Substitutions in a minibinder against a bacterial matrixin

The target was a bacterial metalloprotease of the matrixin family, or possibly one domain of it.

Target sequence: DKNQATIYIATRDSELVSAYKQAISNWNATGAFVLQTTDNPNADIIAKDYSDAKTQAAGVAETERNALTNRISKVTVKLNTFYLKNKQFGYDHTRIVNTAEHELGHALGLGHNDQQHSVMQSKGSHYGIQEVDIQTL

Starting binder, 70 residues: SSRRRRVEAGGGEVIVDEDQLIPASEVRRYLRMVERQGIPFERLSPDTQATVLVFQAAVAEADEEERRRQ

The two are predicted to dock like this:
């Protein structure tokens, strides 16, 4: 039960909802972690979007910690629609799913892996979940 | 990677990881595309101006890093 969390999909963009659902399904299929989608906005993970041209980042993971207990109280993951919905940057559905999987990977505790083919590479969103990502969990 | 954000009311710390960056090849391609349009920077849209500045900084940092390795 330690490797499970609830997740609330807070975006209304149908393409991003689809990508988040696919990313959740893909992490669940690994067997290494259980993400339970909920309609309750008071979930462990909030999955949303934002639009920001003032960053090189296509995604963000925000981790809140309770200052008194130092326990993680919430993780918010966000997809930057400035890039993901802009045809000039070439984001097809698969690449958007990869980006969602990447940000959720941070929510599950994974750091970047630029040494191997990995969903946790720091740039590009070119890979989905790989065996190495599962083994790192 | 980790980043910091100011503590909100209610006594907590938020760590912001801005990542999954647009890769250097796409950054450079975007800048070349904008340059070919021939539009002065001041006449570009605010969003395009912001992206150009961010991407130029990213290229400058990448170029400086490469030079330091040589």
């Amino acid at each position: 039960d330690k490797n499970q969390a609830t997740i609330y999909i807070a975006t209304r963009d149908s393409e991003l909802v689809s990508a988040y659902k696919q990313a959740i399904s893909n992490w669940n299929a690994t067997g290494a972690f259980v993400l339970q989608t909920t309609d309750n906005p008071n979930a462990d993970i909030i999955a949303k979007d934002y639009s920001d041209a003032k960053t090189q980042a296509a995604g963000v993971a925000e981790t809140e910690r309770n200052a008194l207990t130092n326990r993680i109280s919430k993780v918010t993951v966000k997809l930057n629609t400035f890039y993901l919905k802009n045809k000039q940057f070439g984001y097809d559905h698969t690449r958007i799913v990869n980006t969602a999987e990447h940000e959720l990977g941070h929510a599950l505790g994974l750091g970047h892996n630029d040494q191997q083919h990995s969903v946790m590479q720091s740039k590009g969103s070119h890979y989905g979940i790989q065996e190495v990502d599962i083994q790192t969990l | 990677s980790s980043r910091r954000r100011r503590v909100e009311a209610g006594g907590g710390e938020v760590i912001v990881d801005e990542d999954q960056l647009i890769p250097a090849s796409e950054v450079r391609r975007y800048l070349r595309m904008v340059e070919r349009q021939g539009i002065p920077f001041e006449r570009l849209s605010p969003d395009t101006q912001a992206t150009v500045l961010v991407f130029q900084a990213a290229v400058a940092e990448a170029d400086e890093e490469e030079r330091r390795r040589q």

The site was the target's catalytic cleft, with the strand from Gly59 to Arg65 along one edge and the motif containing His102, Glu103, His106 and His112 opposite. Target Phe82, Tyr83, Phe89 and Tyr91 formed an aromatic patch nearby. The binder paired a strand with the target's strand, ran a loop through the cleft and laid two helices against the patch.

Every structure and binding effect here came from prediction, and none was measured. Each design was made from the best so far, the template, and its substitutions were kept only if it improved on that template.

The first design was Glu26→Asp + Val54→Ile. In the binder's first helix, Glu26 formed a salt bridge with target Arg95; in its second, Val54 rested on target Lys54, Thr55 and Gln56. Adding the pair was predicted to weaken binding. Asp26 kept the bridge, but Ile54 lost Thr55 and the binder's Gln20 shifted its contacts. Either the shorter acid or the bulkier side chain could have disturbed the fit.

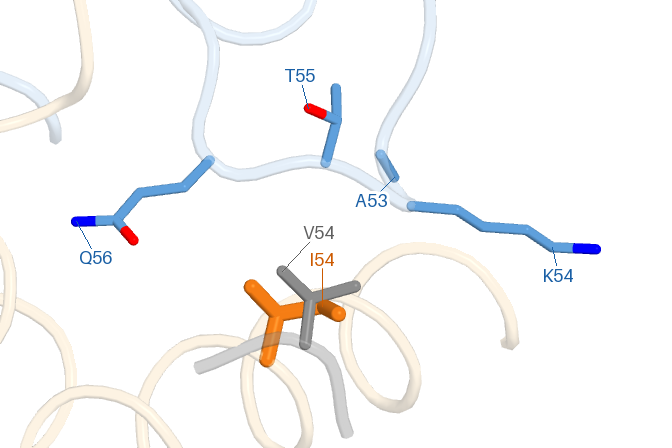
Val54→Ile near target Lys54, Thr55 and Gln56, with the old side chain gray, the new one orange and target residues blue. Dashes in these pictures mark polar contacts in a single prediction; a bond that most other predictions lack is treated as absent in the text.

Glu26→Asp + Met33→Phe combined the same shortening of Arg95's partner with a change at a first-helix methionine that grazed target Gln88. The variant performed worse than the template in the prediction. The bridge survived and Phe33 leaned on Gln88, while the binder strand's pairing with target Arg65 and Ala67 slipped by one residue. Asp26 was common to both setbacks, suggesting that glutamate's reach mattered.

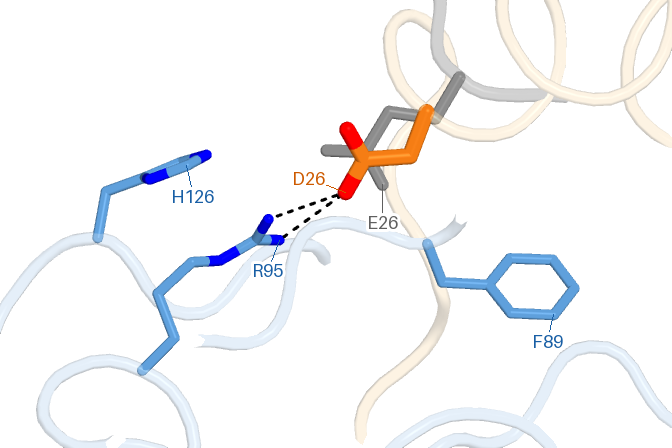
Glu26→Asp with target Phe89, Arg95 and His126.

Next came Gln20→Ala + Thr51→Val. The binder's Gln20 reached from the loop toward target Thr99, His102 and Ser125, while Thr51, in the second helix, touched target Phe82 and hydrogen-bonded to the Ala53 backbone. With both introduced, the modelled complex was tighter, and this design became the template. Ala20 kept its backbone bonds to target Ala58 and Ser122, and Val51 added contact with Tyr83. Valine probably suited the aromatic patch, and alanine may have spared the cost of burying an amide, but their contributions could not be separated.

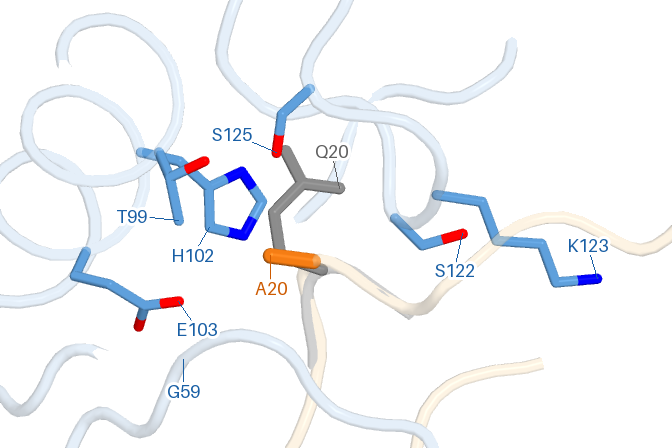
Gln20→Ala with target Thr99, His102, Ser122 and Ser125.

In Ala20→Tyr + Glu26→Gln, the binder's alanine had lain against target His102 and its glutamate had paired with Arg95. These substitutions were expected to make binding much weaker. Tyr20 made extensive contact from target Thr99 to Ser125 but lost the backbone bond to Ser122, and Gln26 reduced the salt bridge to a hydrogen bond. Crowding in the cleft, the missing charge or both may have been responsible.

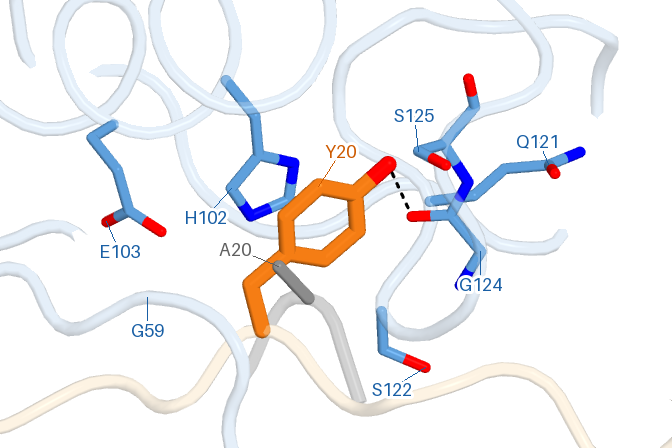
Ala20→Tyr with target Gly59, His102, Gly124 and Ser125.

Ser2→Thr + Ala58→Glu altered a serine near the binder's N-terminus, hydrogen-bonded to target His112, and a second-helix alanine that only brushed target Gln56. The variant's computed performance was far below the template's. Thr2 had no stable contact, and Glu58 gained none. The contacts hardly explained so large a drop, although a long, charged side chain may have fitted poorly at 58.

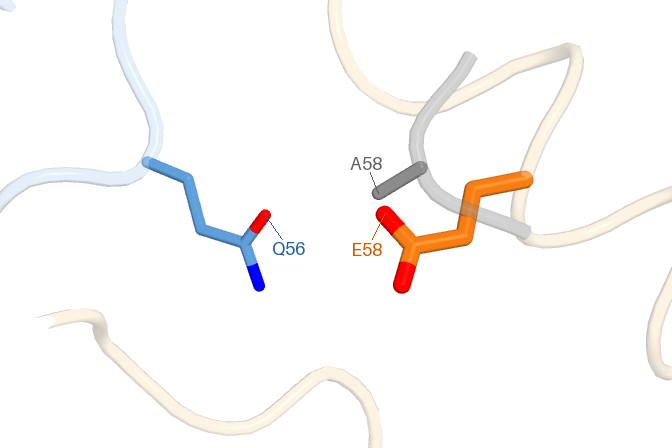
Binder Ala58→Glu beside target Gln56.

Val16→Ser + Ala50→Asp replaced a binder strand residue lying on target Glu62 and a second-helix residue against target Ala53 and Lys54. With these in place, the predicted complex was about as tight as before. Ser16 made only glancing contact, and Asp50 kept alanine's neighbors. Both positions seemed to tolerate a polar side chain.

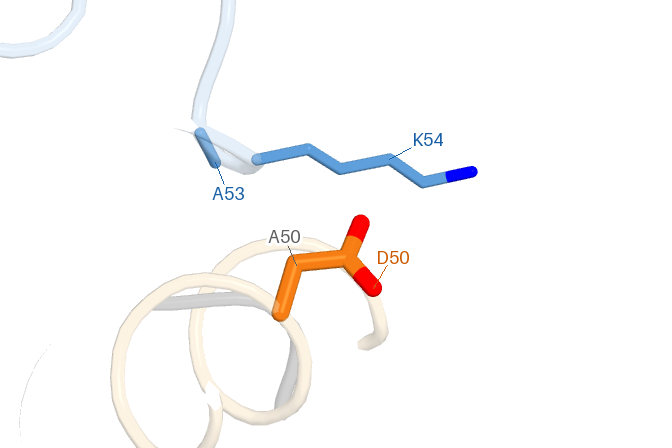
Ala50→Asp with target Ala53 and Lys54.

The following design was Asp19→Gly + Ser25→Asp. The binder's Asp19, in the loop, hydrogen-bonded to target His102, His106 and His112 but sat close to Glu103; Ser25, in the first helix, had no lasting target contact. Adding the pair was predicted to tighten binding, and it became the template. Gly19 bonded to the backbone of target Gly59, the Ala20 backbone bonded to His102, and the binder's Ser1 reached His112. Asp25 stayed out of the interface. Relief of repulsion from Glu103 plausibly outweighed the lost histidine bonds, though Gly19 was not tested alone.

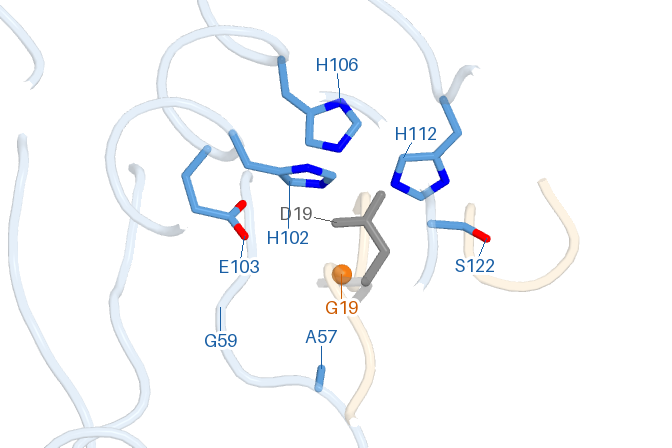
Asp19→Gly with target Gly59, His102, Glu103, His106 and His112.

Glu13→Val + Asp17→Glu changed binder strand residues whose backbones paired with target Arg65 and Ala61, with Asp17 also touching His106. The variant was computed to perform on par with the template. Both pairings held, and Glu17 added a hydrogen bond to His106 while Ser1 lost His112. The pairing apparently needed neither original side chain.

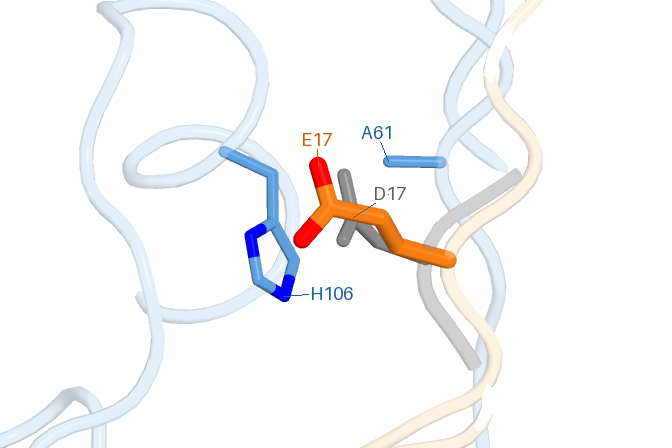
Asp17→Glu with target Ala61 and His106.

Glu13→Val + Met33→Arg involved the same partner of Arg65 and the binder methionine at the edge of target Gln88. When they were introduced, the modelled complex was essentially no different in strength. Val13 kept the backbone bond, and Arg33 remained as marginal as methionine, so neither side chain appeared to carry much of the interface.

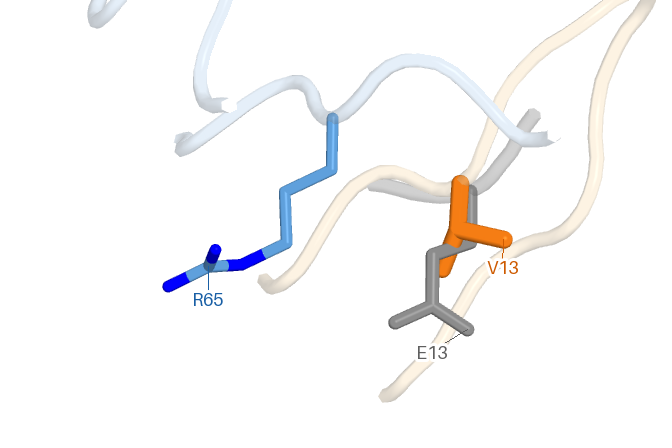
Glu13→Val beside target Arg65.

Gly19→Asp + Ala20→Met enlarged two binder loop residues, the glycine paired with target Gly59 and the alanine touching Ala58, His102 and Lys123. The expected effect was weaker binding. Asp19 regained the histidine bonds along with its closeness to Glu103, and Met20 extended to Thr99 and Ser125 but lost the backbone bond to His102. Renewed repulsion or crowding could have cancelled the value of the extra contacts.

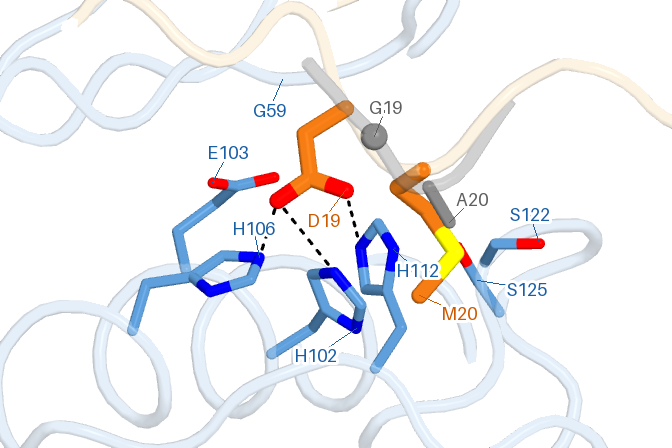
Gly19→Asp + Ala20→Met with target Gly59, His102, Glu103 and Ser125.

In Arg6→Leu + Tyr30→Ala, the arginine belonged to the binder's first strand and had no steady partner on the target, while the first-helix tyrosine rested on target Phe89. The variant performed far worse than the template in the model. Leu6 also stayed clear, and Ala30 scarcely reached Phe89. Lost aromatic packing was the likeliest cause, though Leu6 could have affected the binder's fold.

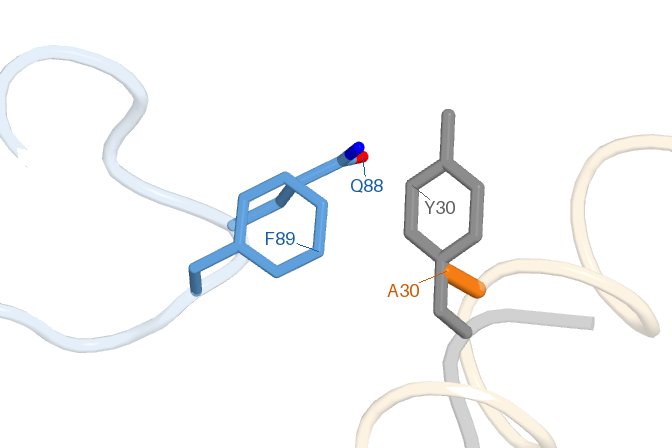
Tyr30→Ala with target Gln88 and Phe89.

Glu13→Arg + Ala58→Gln returned to the binder residue paired with target Arg65 and the binder alanine near target Gln56. With both introduced, the predicted complex was much weaker. Arg13 kept the backbone bond, and Gln58 packed against and hydrogen-bonded to Gln56. A positive charge beside Arg65 may have hurt, but both larger residues tried at 58 had accompanied large losses, hinting at limited room there.

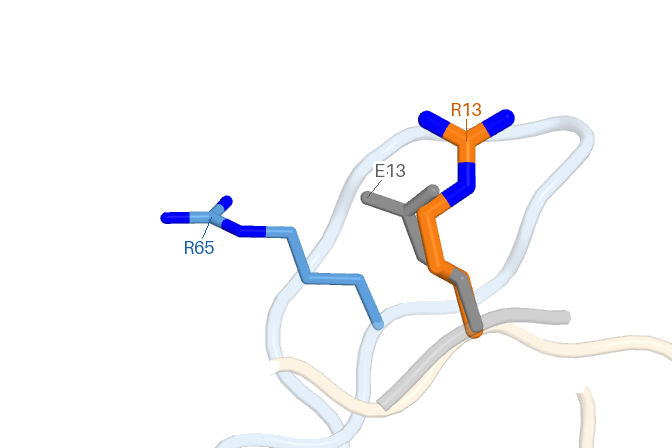
Glu13→Arg beside target Arg65.

Met33→Phe + Phe55→Trp altered the methionine bordering target Gln88 and the binder's second-helix phenylalanine, which sat on target Tyr83 and Phe89. Adding them was predicted to weaken binding greatly. Phe33 met Gln88, but Trp55 lost both aromatic partners, and the binder's Ile22 moved toward Phe89, giving up a bond to Gln56. The larger ring probably could not occupy phenylalanine's place.

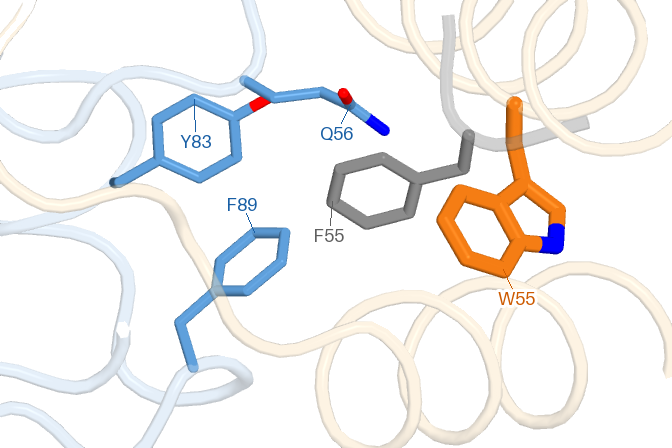
Phe55→Trp with target Gln56, Tyr83 and Phe89.

Ile15→Asp + Gly19→Gln changed binder residues that made backbone bonds to target Thr63 and Gly59, respectively. The variant's modelled performance fell far below the template's. Asp15 stayed paired, whereas Gln19 lost Gly59 and lay against target Ala57 and Val60. Even a neutral side chain may have distorted the loop at 19, and aspartate, a poor strand former, may have added to the cost.

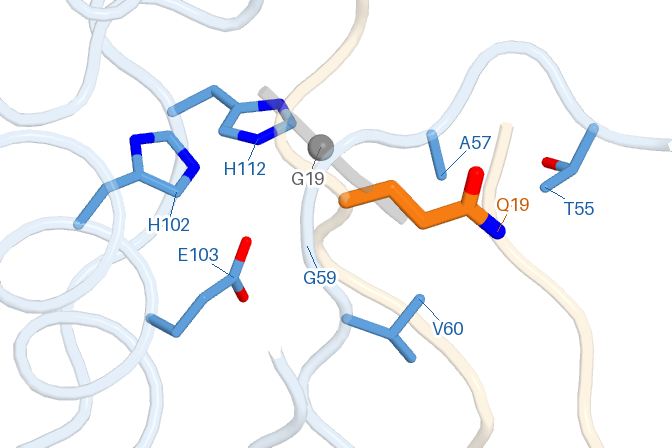
Gly19→Gln with target Ala57, Gly59, Val60 and His112.

In Val16→Tyr + Asp17→Met, the binder's valine had touched target Glu62, and its aspartate had touched Ala61 and His106. With these substitutions, the computed complex was weaker. Tyr16 added target Val60 and Met17 kept the old contacts, but the binder's Ser1 and Arg3 lost His112 and Gln56. The contacts gave no clear cause; bulk at 16 or the missing acid at 17 were both possible.

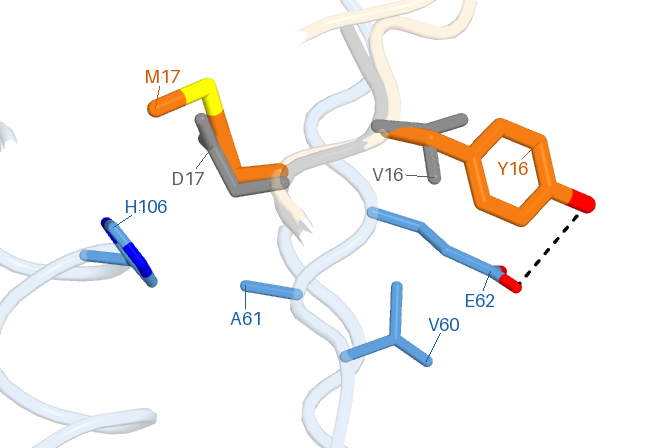
Val16→Tyr + Asp17→Met with target Val60, Ala61, Glu62 and His106.

Gly11→Leu + Ile22→Thr replaced binder loop residues, a glycine backbone-bonded to target Ala67 and an isoleucine nestled among target Gln56, Tyr83 and Tyr91. Adding the pair was expected to make binding much weaker. Leu11 lost its bond, and Thr22 hydrogen-bonded to Tyr91 but no longer packed against Gln56. Position 11 may have needed glycine's flexibility, and threonine probably filled the aromatic patch less well.

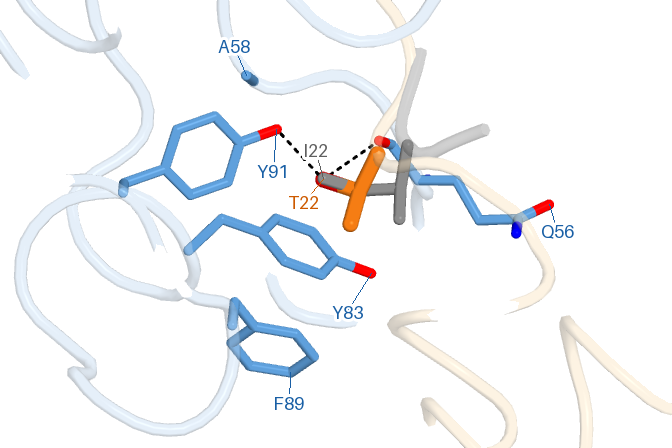
Ile22→Thr with target Gln56, Tyr83 and Tyr91.

Val14→Ile + Ile15→Leu modified the binder strand where it touched target Glu62 and paired with Thr63. The variant was predicted to perform about as well as the template. Ile14 additionally reached Glu64, and Leu15 kept the pairing, as might be expected of similar hydrophobic residues.

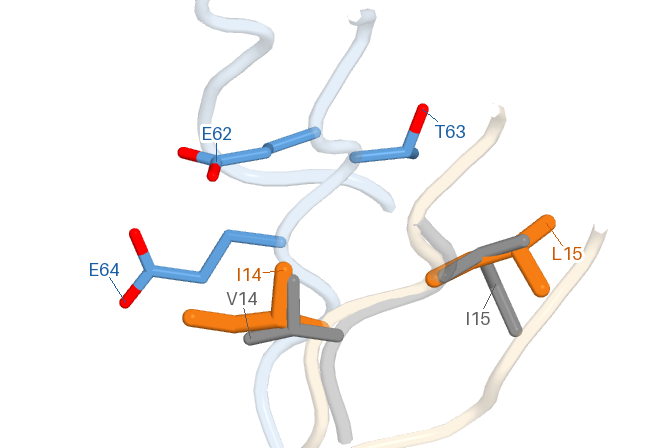
Val14→Ile + Ile15→Leu with target Glu62, Thr63 and Glu64.

Ile15→Leu + Phe55→Arg changed the binder's partner for target Thr63 and the ring resting on target Tyr83 and Phe89. When both were introduced, the modelled complex was far weaker. Leu15 stayed paired, but Arg55 lost the aromatic contacts and Ile22 shifted as it had with Trp55. Since Leu15 had been tolerated, the loss of phenylalanine was the probable cause.

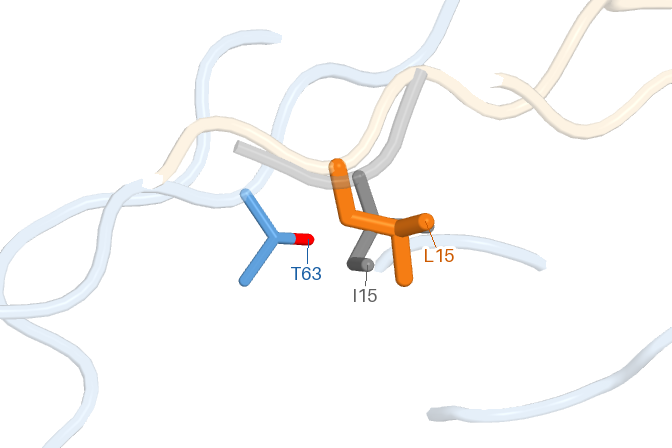
Ile15→Leu beside target Thr63.

The best design carried Asp19→Gly + Gln20→Ala + Ser25→Asp + Thr51→Val. It was predicted to bind far better than the starting binder, with a confidently modelled interface.

Its sequence: SSRRRRVEAGGGEVIVDEGALIPADEVRRYLRMVERQGIPFERLSPDTQAVVLVFQAAVAEADEEERRRQ

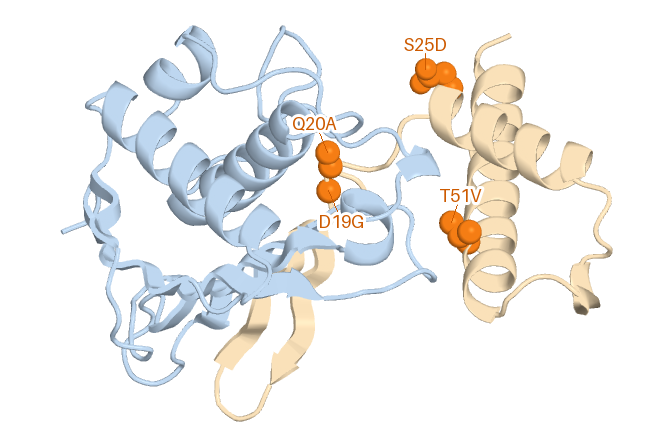
The whole final complex, with the target pale blue, the binder pale orange and side chains that differ from the start as orange spheres.

Overall, the predictions favored a binder held along the target's strand by backbone bonds from positions 11, 13, 15, 17 and 19, with some side-chain freedom from 13 to 17. In the cleft they favored small residues, Gly19 and Ala20, followed by Leu21 against target Gln56, Ala57 and Lys123. The target's aromatic patch was best served by hydrophobic side chains of matching size, the binder's Ile22, Tyr30, Val51 and Phe55, with Glu26 reaching target Arg95.

The predictions argued against an acid at 19 beside target Glu103, bulk at binder positions 19, 20 or 58, a shorter or neutral residue at 26, smaller residues at 22 or 30, and replacing Gly11 or Phe55. Because substitutions came in pairs, these preferences remained inferences, best supported where a position was revisited. Extra contacts alone were a poor guide to predicted binding.